Scientist: The surface this binder covers is a patch of helix and loop on a bacterial HNH endonuclease, where arginines and a tryptophan lie beside several small residues. The binder is a 94-residue minibinder.

The target sequence is: MEAALQRRVWRRADGRCEYCHLPQAGSQAAFEIDHIVARHHHGRTVPGNLALSCAVCNGYKGPNLTGRDPRSGKITPLFHPRRHKWSYHFRYEGGTRIGRTVIGRTTVGVLRINHP

The starting binder is: MEKKYRVKIKVETKKEAKKVKKTVDKAFRALFFSFGLEVKSKGGKFDQKGNKLSAVVEMDKEDAKFFRRFMKNVKEYLKQTLKIKFSVSVKEIK

A model of the two together, with the target as the first chain:
Amino acid sequence: MEAALQRRVWRRADGRCEYCHLPQAGSQAAFEIDHIVARHHHGRTVPGNLALSCAVCNGYKGPNLTGRDPRSGKITPLFHPRRHKWSYHFRYEGGTRIGRTVIGRTTVGVLRINHP
Amino acid sequence: MEKKYRVKIKVETKKEAKKVKKTVDKAFRALFFSFGLEVKSKGGKFDQKGNKLSAVVEMDKEDAKFFRRFMKNVKEYLKQTLKIKFSVSVKEIK
Repeated sequence: MEAALQRRVWRRADGRCEYCHLPQAGSQAAFEIDHIVARHHHGRTVPGNLALSCAVCNGYKGPNLTGRDPRSGKITPLFHPRRHKWSYHFRYEGGTRIGRTVIGRTTVGVLRINHP
Repeated sequence: MEKKYRVKIKVETKKEAKKVKKTVDKAFRALFFSFGLEVKSKGGKFDQKGNKLSAVVEMDKEDAKFFRRFMKNVKEYLKQTLKIKFSVSVKEIK
């Protein structure tokens, strides 16, 4: 990945994980640039398919674009950093990220956001 | 065009400043590896004098905008997780 694109993704994210909003300061490991649609699903390396992600969110997301809503069991899209607004789907309760919508709940569950 | 910025952090106590330093030094190490933003001091770390931390960072105008937002997130994180409040000043060295 070219350095200019990497810097653009970091700047756009304000140095936070774009799934859980953990800032880099909260992690021992440097955050990674995630392909929202995974490369083995033919996701392109372009700004519209990239997000800054902490290791935990990146690892649990893997190639997944959907998951099951823990309340209803229905197949639900994961939060998409380029298409969705974070504050519509999540809120803070102290340091805890609460899913506000079906997408938010599903994303918290699949990505293990808040998992001890 | 890169310019030099002096970053100053003021914490209430020396003990809290040591904790803030651990966090910011680590976060900036990650920025250096991923973004190329380097602290221009011995060992690439903030200098501590009592309850104050300082560093010089070279960055262009867009990196400086990013840096201010990045530090705002660090400030909120430490307030929330460790109940440590601090102020941050980022000023161009002329």

How do they meet?

Colleague: Mainly through two binder helices. Helix 1 lies against the target's Q6, R7, W10 and R11 and the stretch from Q24 to A30. Helix 2 shares some of that surface and also covers target D14 to R16 and P23. All structures and binding outcomes here are computed, not measured.

Scientist: Each step is compared with the best design so far, the reference. We begin with D to G at position 63 in helix 2, where the aspartate forms salt bridges with target R7 and R11. What happens to binding?

Colleague: It is predicted to deteriorate sharply, so the starting design remains the reference. Glycine only grazes target R11, and binder Y77 loses contact with target A25. Leaving the arginines without this negative partner is the likely cost, and glycine may also destabilize the helix.

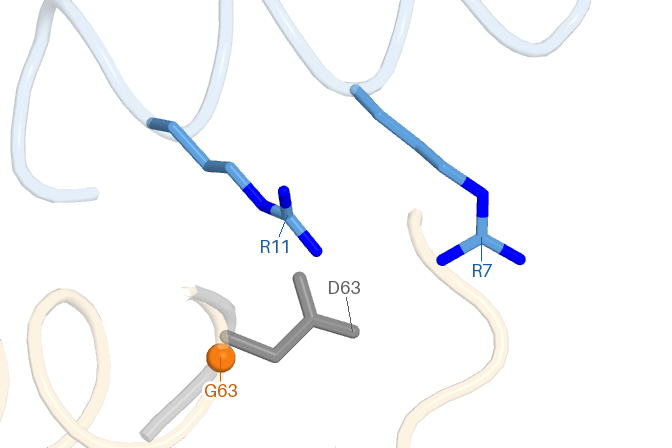
D to G at position 63 beside target R7 and R11, with the old side chain gray, the new residue orange and target residues blue. Throughout, dashed lines are the polar contacts of just the one model drawn; the text follows the consensus of the predictions, so the two can differ.

Scientist: Binder N73, in helix 2, hydrogen-bonds to the backbone of target D14 and rests against R16. Is N to K at position 73 better, worse or a tie?

Colleague: Far worse in the prediction, so it is dropped. The variant cannot be placed reliably on the target. Perhaps a long, positive side chain is unwelcome beside target R16.

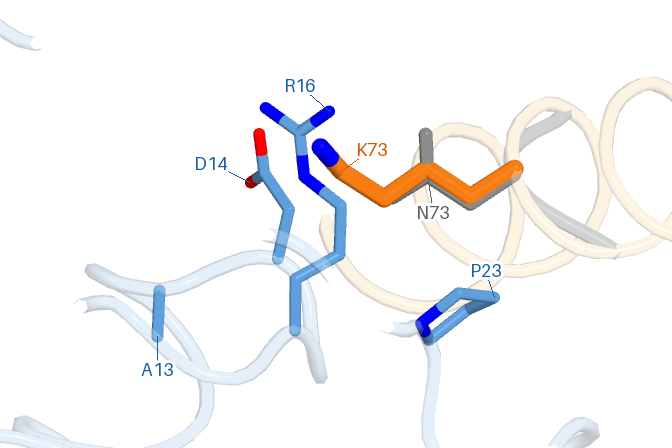
N to K at position 73, overlaid on the reference pose, with target D14, R16 and P23.

Scientist: In helix 1, the binder's A30 touches the target's Q24 and A30. Does A to I at position 30 make a weaker or stronger partner?

Colleague: Stronger, the prediction suggests, and this becomes the reference. Isoleucine meets the same residues and probably fills the space between them more fully. The gain comes although binder N73 loses its hydrogen bond to target D14, and binder Y77 its contact with target A25.

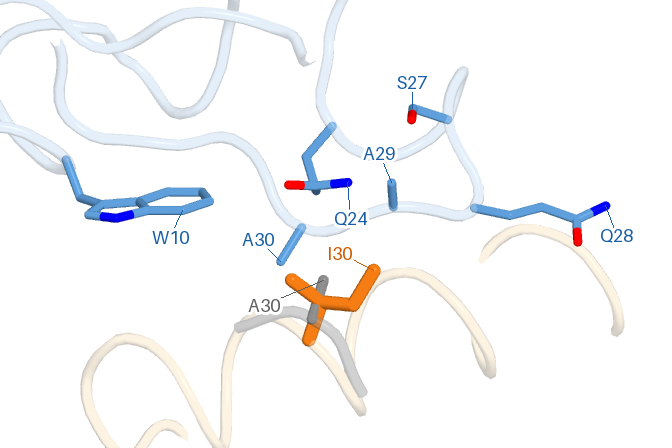
A to I at binder position 30, with target W10, Q24 and A30.

Scientist: Binder S34, in helix 1, has a backbone hydrogen bond with target Q6 and lies against W10. Does S to F at position 34 strengthen or weaken the complex?

Colleague: It weakens the modelled complex, so serine stays. Phenylalanine touches target W10 and A30, but the Q6 bond disappears. So do binder D60's salt bridge to target R11 and binder Q80's contact with target G94, suggesting that the bulky ring shifts the binder.

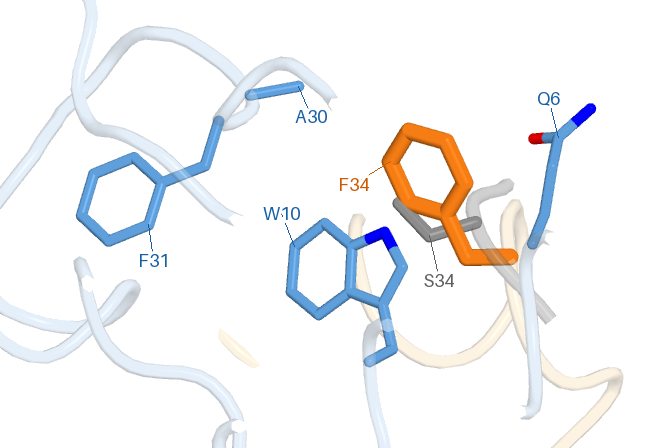
S to F at position 34, with target Q6, W10 and A30.

Scientist: Binder F70, in helix 2, sits against target G15 and Q24. With F to H at position 70, is binding tighter or looser than the reference?

Colleague: Much looser, as predicted here, and the mutation is discarded. Histidine keeps target G15 and hydrogen-bonds to the D14 backbone, but loses Q24. The new bond apparently cannot replace the fit of a nonpolar ring.

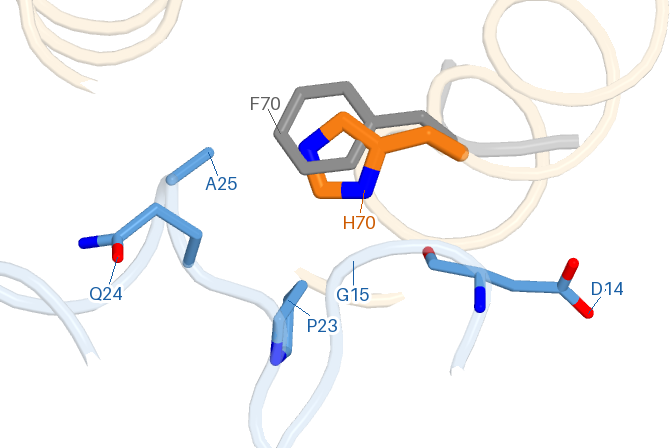
F to H at position 70, with target D14, G15 and Q24.

Scientist: Binder T23, in helix 1, only brushes target A25 in the reference. What happens with T to V at position 23?

Colleague: Predicted binding stays about level, so threonine remains. Valine settles against target A25, but that small contact seems to add little.

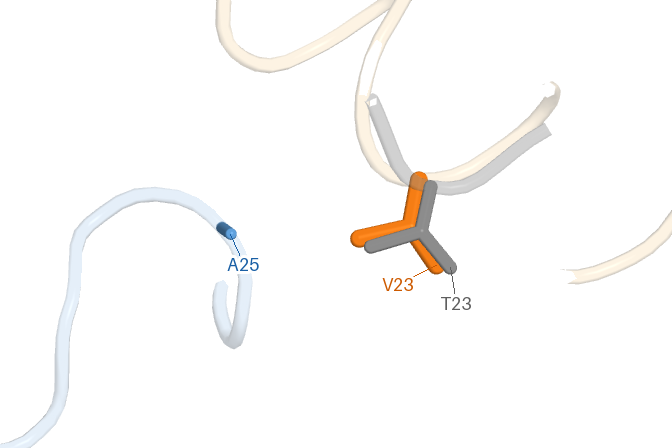
T to V at position 23, with target A25.

Scientist: Binder F66, in helix 2, lies across target R11, D14 and G15. Would you call F to Y at position 66 better, worse or a tie?

Colleague: Far worse by computation, and the reference holds. Tyrosine touches the same residues, while binder F70 loses target Q24. The hydroxyl may crowd a close fit, though the contacts hardly explain so large a drop.

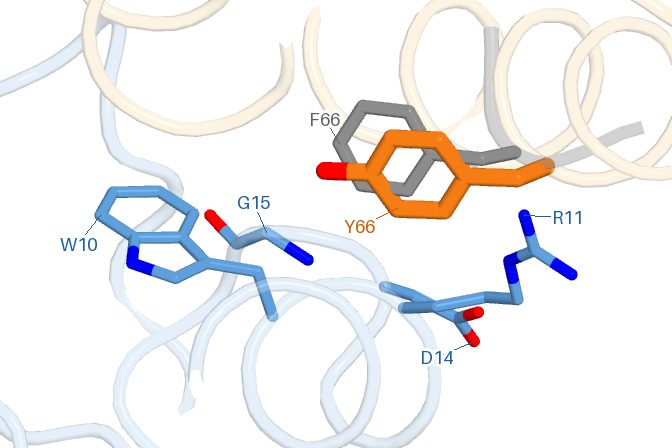
F to Y at position 66, with target W10, R11, D14 and G15.

Scientist: Further along helix 2, Y77 covers target L22, P23 and G26. Is the variant with Y to K at position 77 a weaker or stronger partner?

Colleague: Much weaker, it appears from the prediction, so tyrosine stays. No dependable arrangement of the complex emerges. That largely nonpolar patch presumably suits a broad ring better than a flexible, charged chain.

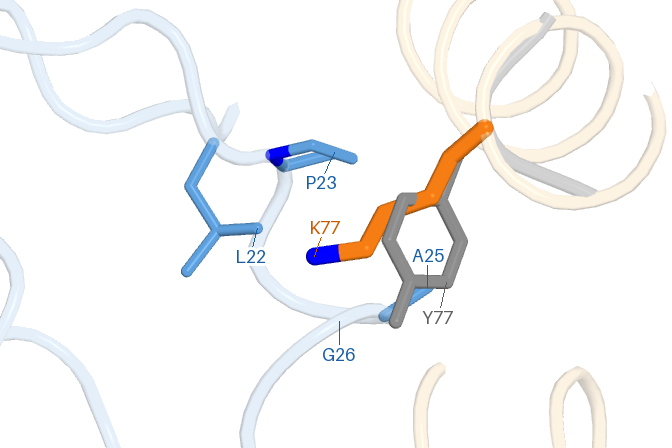
Y to K at position 77, overlaid on the reference pose, with target L22, P23 and G26.

Scientist: Binder E62, in helix 2, has only glancing contact with target R11. Does E to D at position 62 strengthen or weaken the complex?

Colleague: It is predicted to do neither, and glutamate is retained. Aspartate also just skims target R11, so shortening this marginal side chain probably changes little.

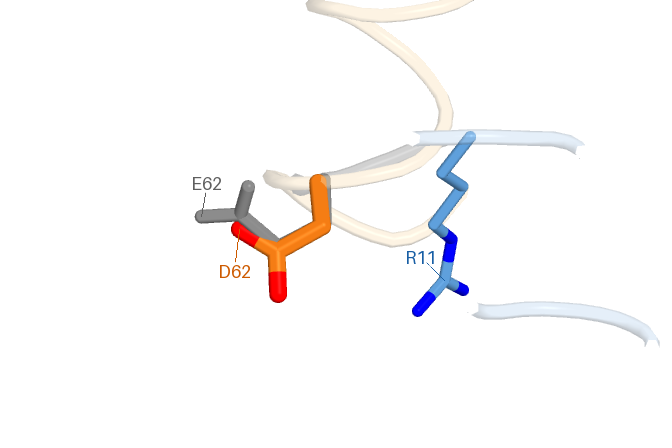
E to D at position 62, with target R11.

Scientist: Binder K26, in helix 1, scarcely reaches target Q28. Does K to Q at position 26 give a tighter or looser binder?

Colleague: Neither; computed affinity roughly matches the reference, which stands. Glutamine rests against target Q28 and hydrogen-bonds to the S27 backbone. That bond may merely replace one with water.

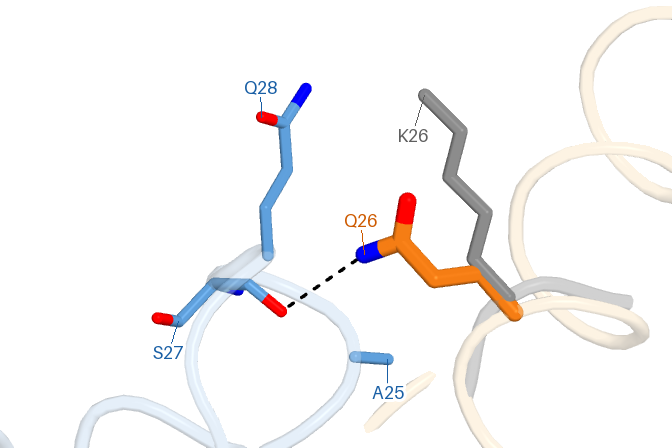
K to Q at position 26, with target S27 and Q28.

Scientist: Back to the binder ring that meets target G15 and Q24. What happens to binding with F to T at position 70?

Colleague: It is expected to deteriorate, so F70 stays. Threonine makes only faint contact with target D14 and G15, although binder N73 regains its bond to the D14 backbone. As with histidine, lost packing seems to outweigh an added hydrogen bond.

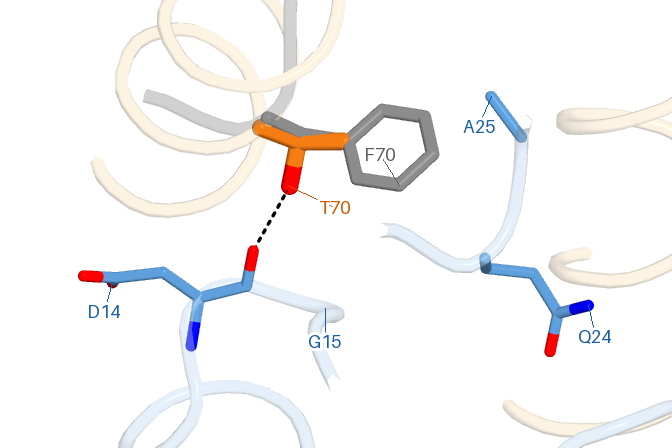
F to T at position 70, with target D14, G15 and Q24.

Scientist: Binder G36 sits in a loop and has no consistent contact with the target. Is G to D at position 36 better, worse or a tie?

Colleague: Worse in the prediction, and it is not kept. Aspartate forms a salt bridge with target R7, so the contacts don't explain the loss. Possibly the loop needs a backbone shape that glycine adopts more easily.

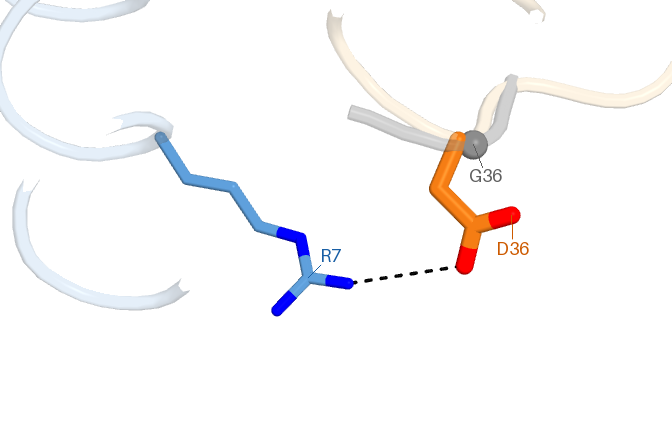
G to D at position 36, with target R7.

Scientist: Take F to M at position 66, replacing the ring over target R11, D14 and G15. A weaker or stronger partner?

Colleague: Far weaker, as modelled, leaving the reference unchanged. Methionine keeps target R11 and D14 but misses G15, while binder E62 comes against R11. A flexible chain probably covers this surface less well than a flat ring.

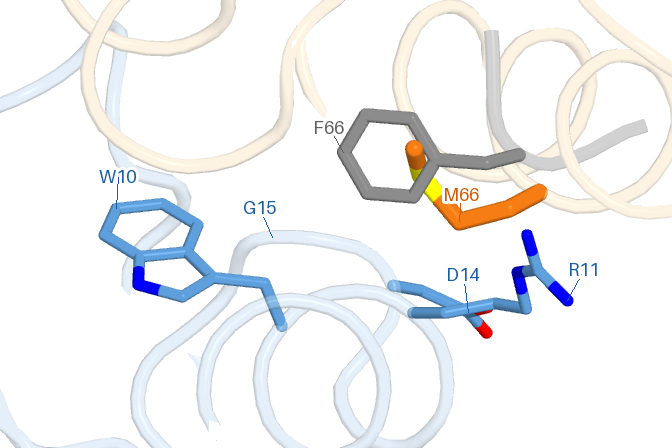
F to M at position 66, with target W10, R11, D14 and G15.

Scientist: And F to Q at position 66, replacing that same ring? Does it strengthen or weaken the complex?

Colleague: It greatly weakens the predicted complex, so F66 remains. The variant's placement is too uncertain to read contacts from. Together with tyrosine and methionine, it suggests that the site needs both phenylalanine's shape and its nonpolar character.

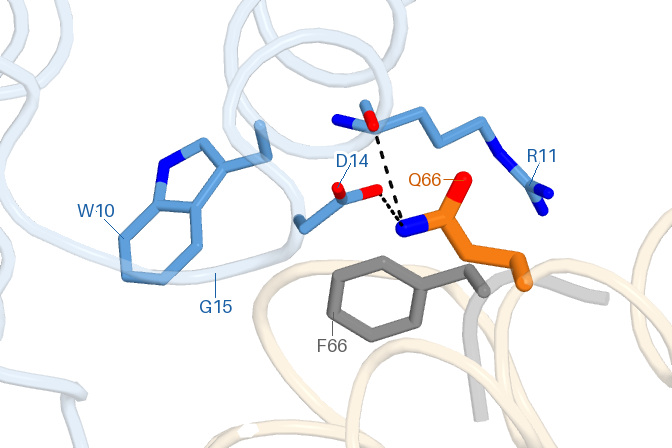
F to Q at position 66, with target W10, R11, D14 and G15.

Scientist: Binder F35, in helix 1, leans on target R7 and W10. With F to Y at position 35, is binding tighter or looser than the reference?

Colleague: Tighter, by prediction, and this becomes the reference, with I30 carried along. Tyrosine keeps both contacts, makes a backbone hydrogen bond with target R7, and both touches and hydrogen-bonds to R11. Binder N73 regains its bond to target D14, while binder Q80 leaves target G94. The hydroxyl likely helps by finding a polar partner while the ring stays packed.

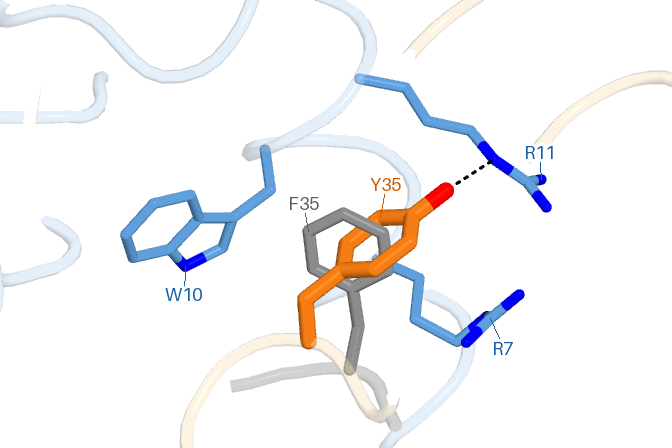
F to Y at position 35, with target R7, W10 and R11.

Scientist: In this reference, binder K26 rests against target Q28. What happens with K to L at position 26?

Colleague: Binding is expected to stay about level, so lysine is kept. Leucine touches target Q28 too. Given the similar result with glutamine, this position seems fairly indifferent to charge and polarity.

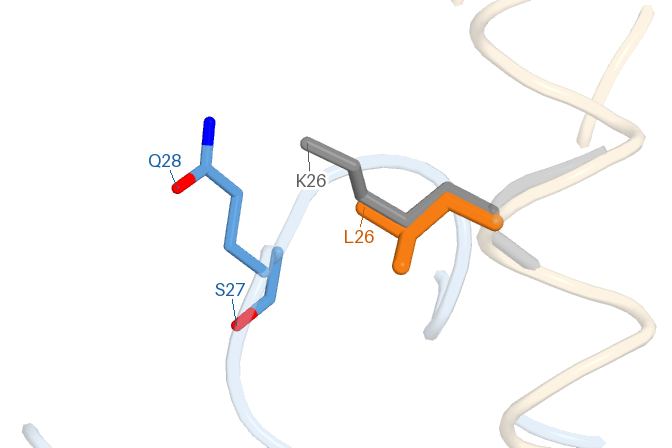
K to L at position 26, with target S27 and Q28.

Scientist: Binder D60, in a loop, forms a salt bridge with target R11. Is D to S at position 60 better, worse or a tie?

Colleague: About a tie in the prediction, and D60 stays. Serine has no lasting contact with the target, but binder E62 now forms a salt bridge with target R11, which may compensate.

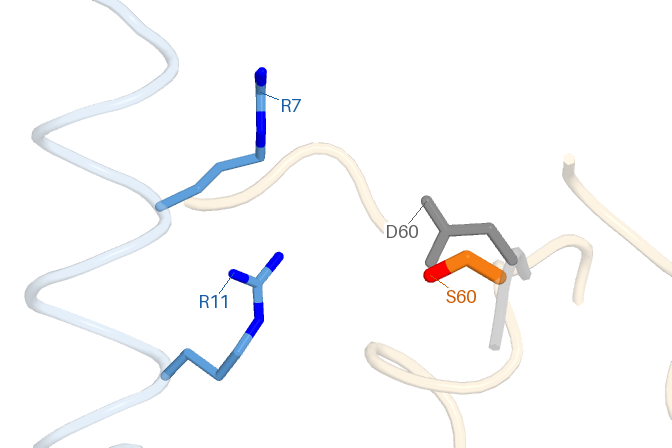
D to S at position 60, with target R7 and R11.

Scientist: Which design comes out best overall?

Colleague: The one carrying A to I at position 30 and F to Y at position 35. It is predicted to bind far better than the starting design, and its interface is modelled with confidence.

Its sequence is: MEKKYRVKIKVETKKEAKKVKKTVDKAFRILFFSYGLEVKSKGGKFDQKGNKLSAVVEMDKEDAKFFRRFMKNVKEYLKQTLKIKFSVSVKEIK

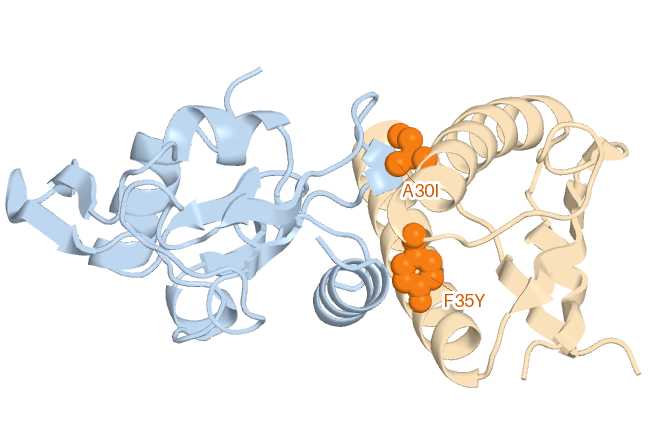
The final complex, with the target pale blue, the binder pale orange and the changed side chains, I30 and Y35, as orange spheres.

Scientist: So what does this target want from a binder?

Colleague: The predictions favor closely fitted rings supported by well-placed polar groups. On binder helix 2, that means phenylalanine at 66 and 70 around target G15, tyrosine at 77 over target L22 and P23, aspartate at 63 facing target R7 and R11, and asparagine rather than lysine at 73. On helix 1, they favor the larger nonpolar isoleucine at 30, a small serine at 34, and tyrosine at 35 reaching target R11. Binder positions 23, 26, 60 and 62 tolerate the mutations tried.

They argue against replacing the binder's rings at 66, 70 or 77, removing the acid at 63, putting a bulky ring at 34 or swapping the loop glycine at 36 for aspartate. An extra hydrogen bond or salt bridge does not ensure better predicted binding, and the site matters: the same added hydroxyl is favored at position 35 and strongly disfavored at 66.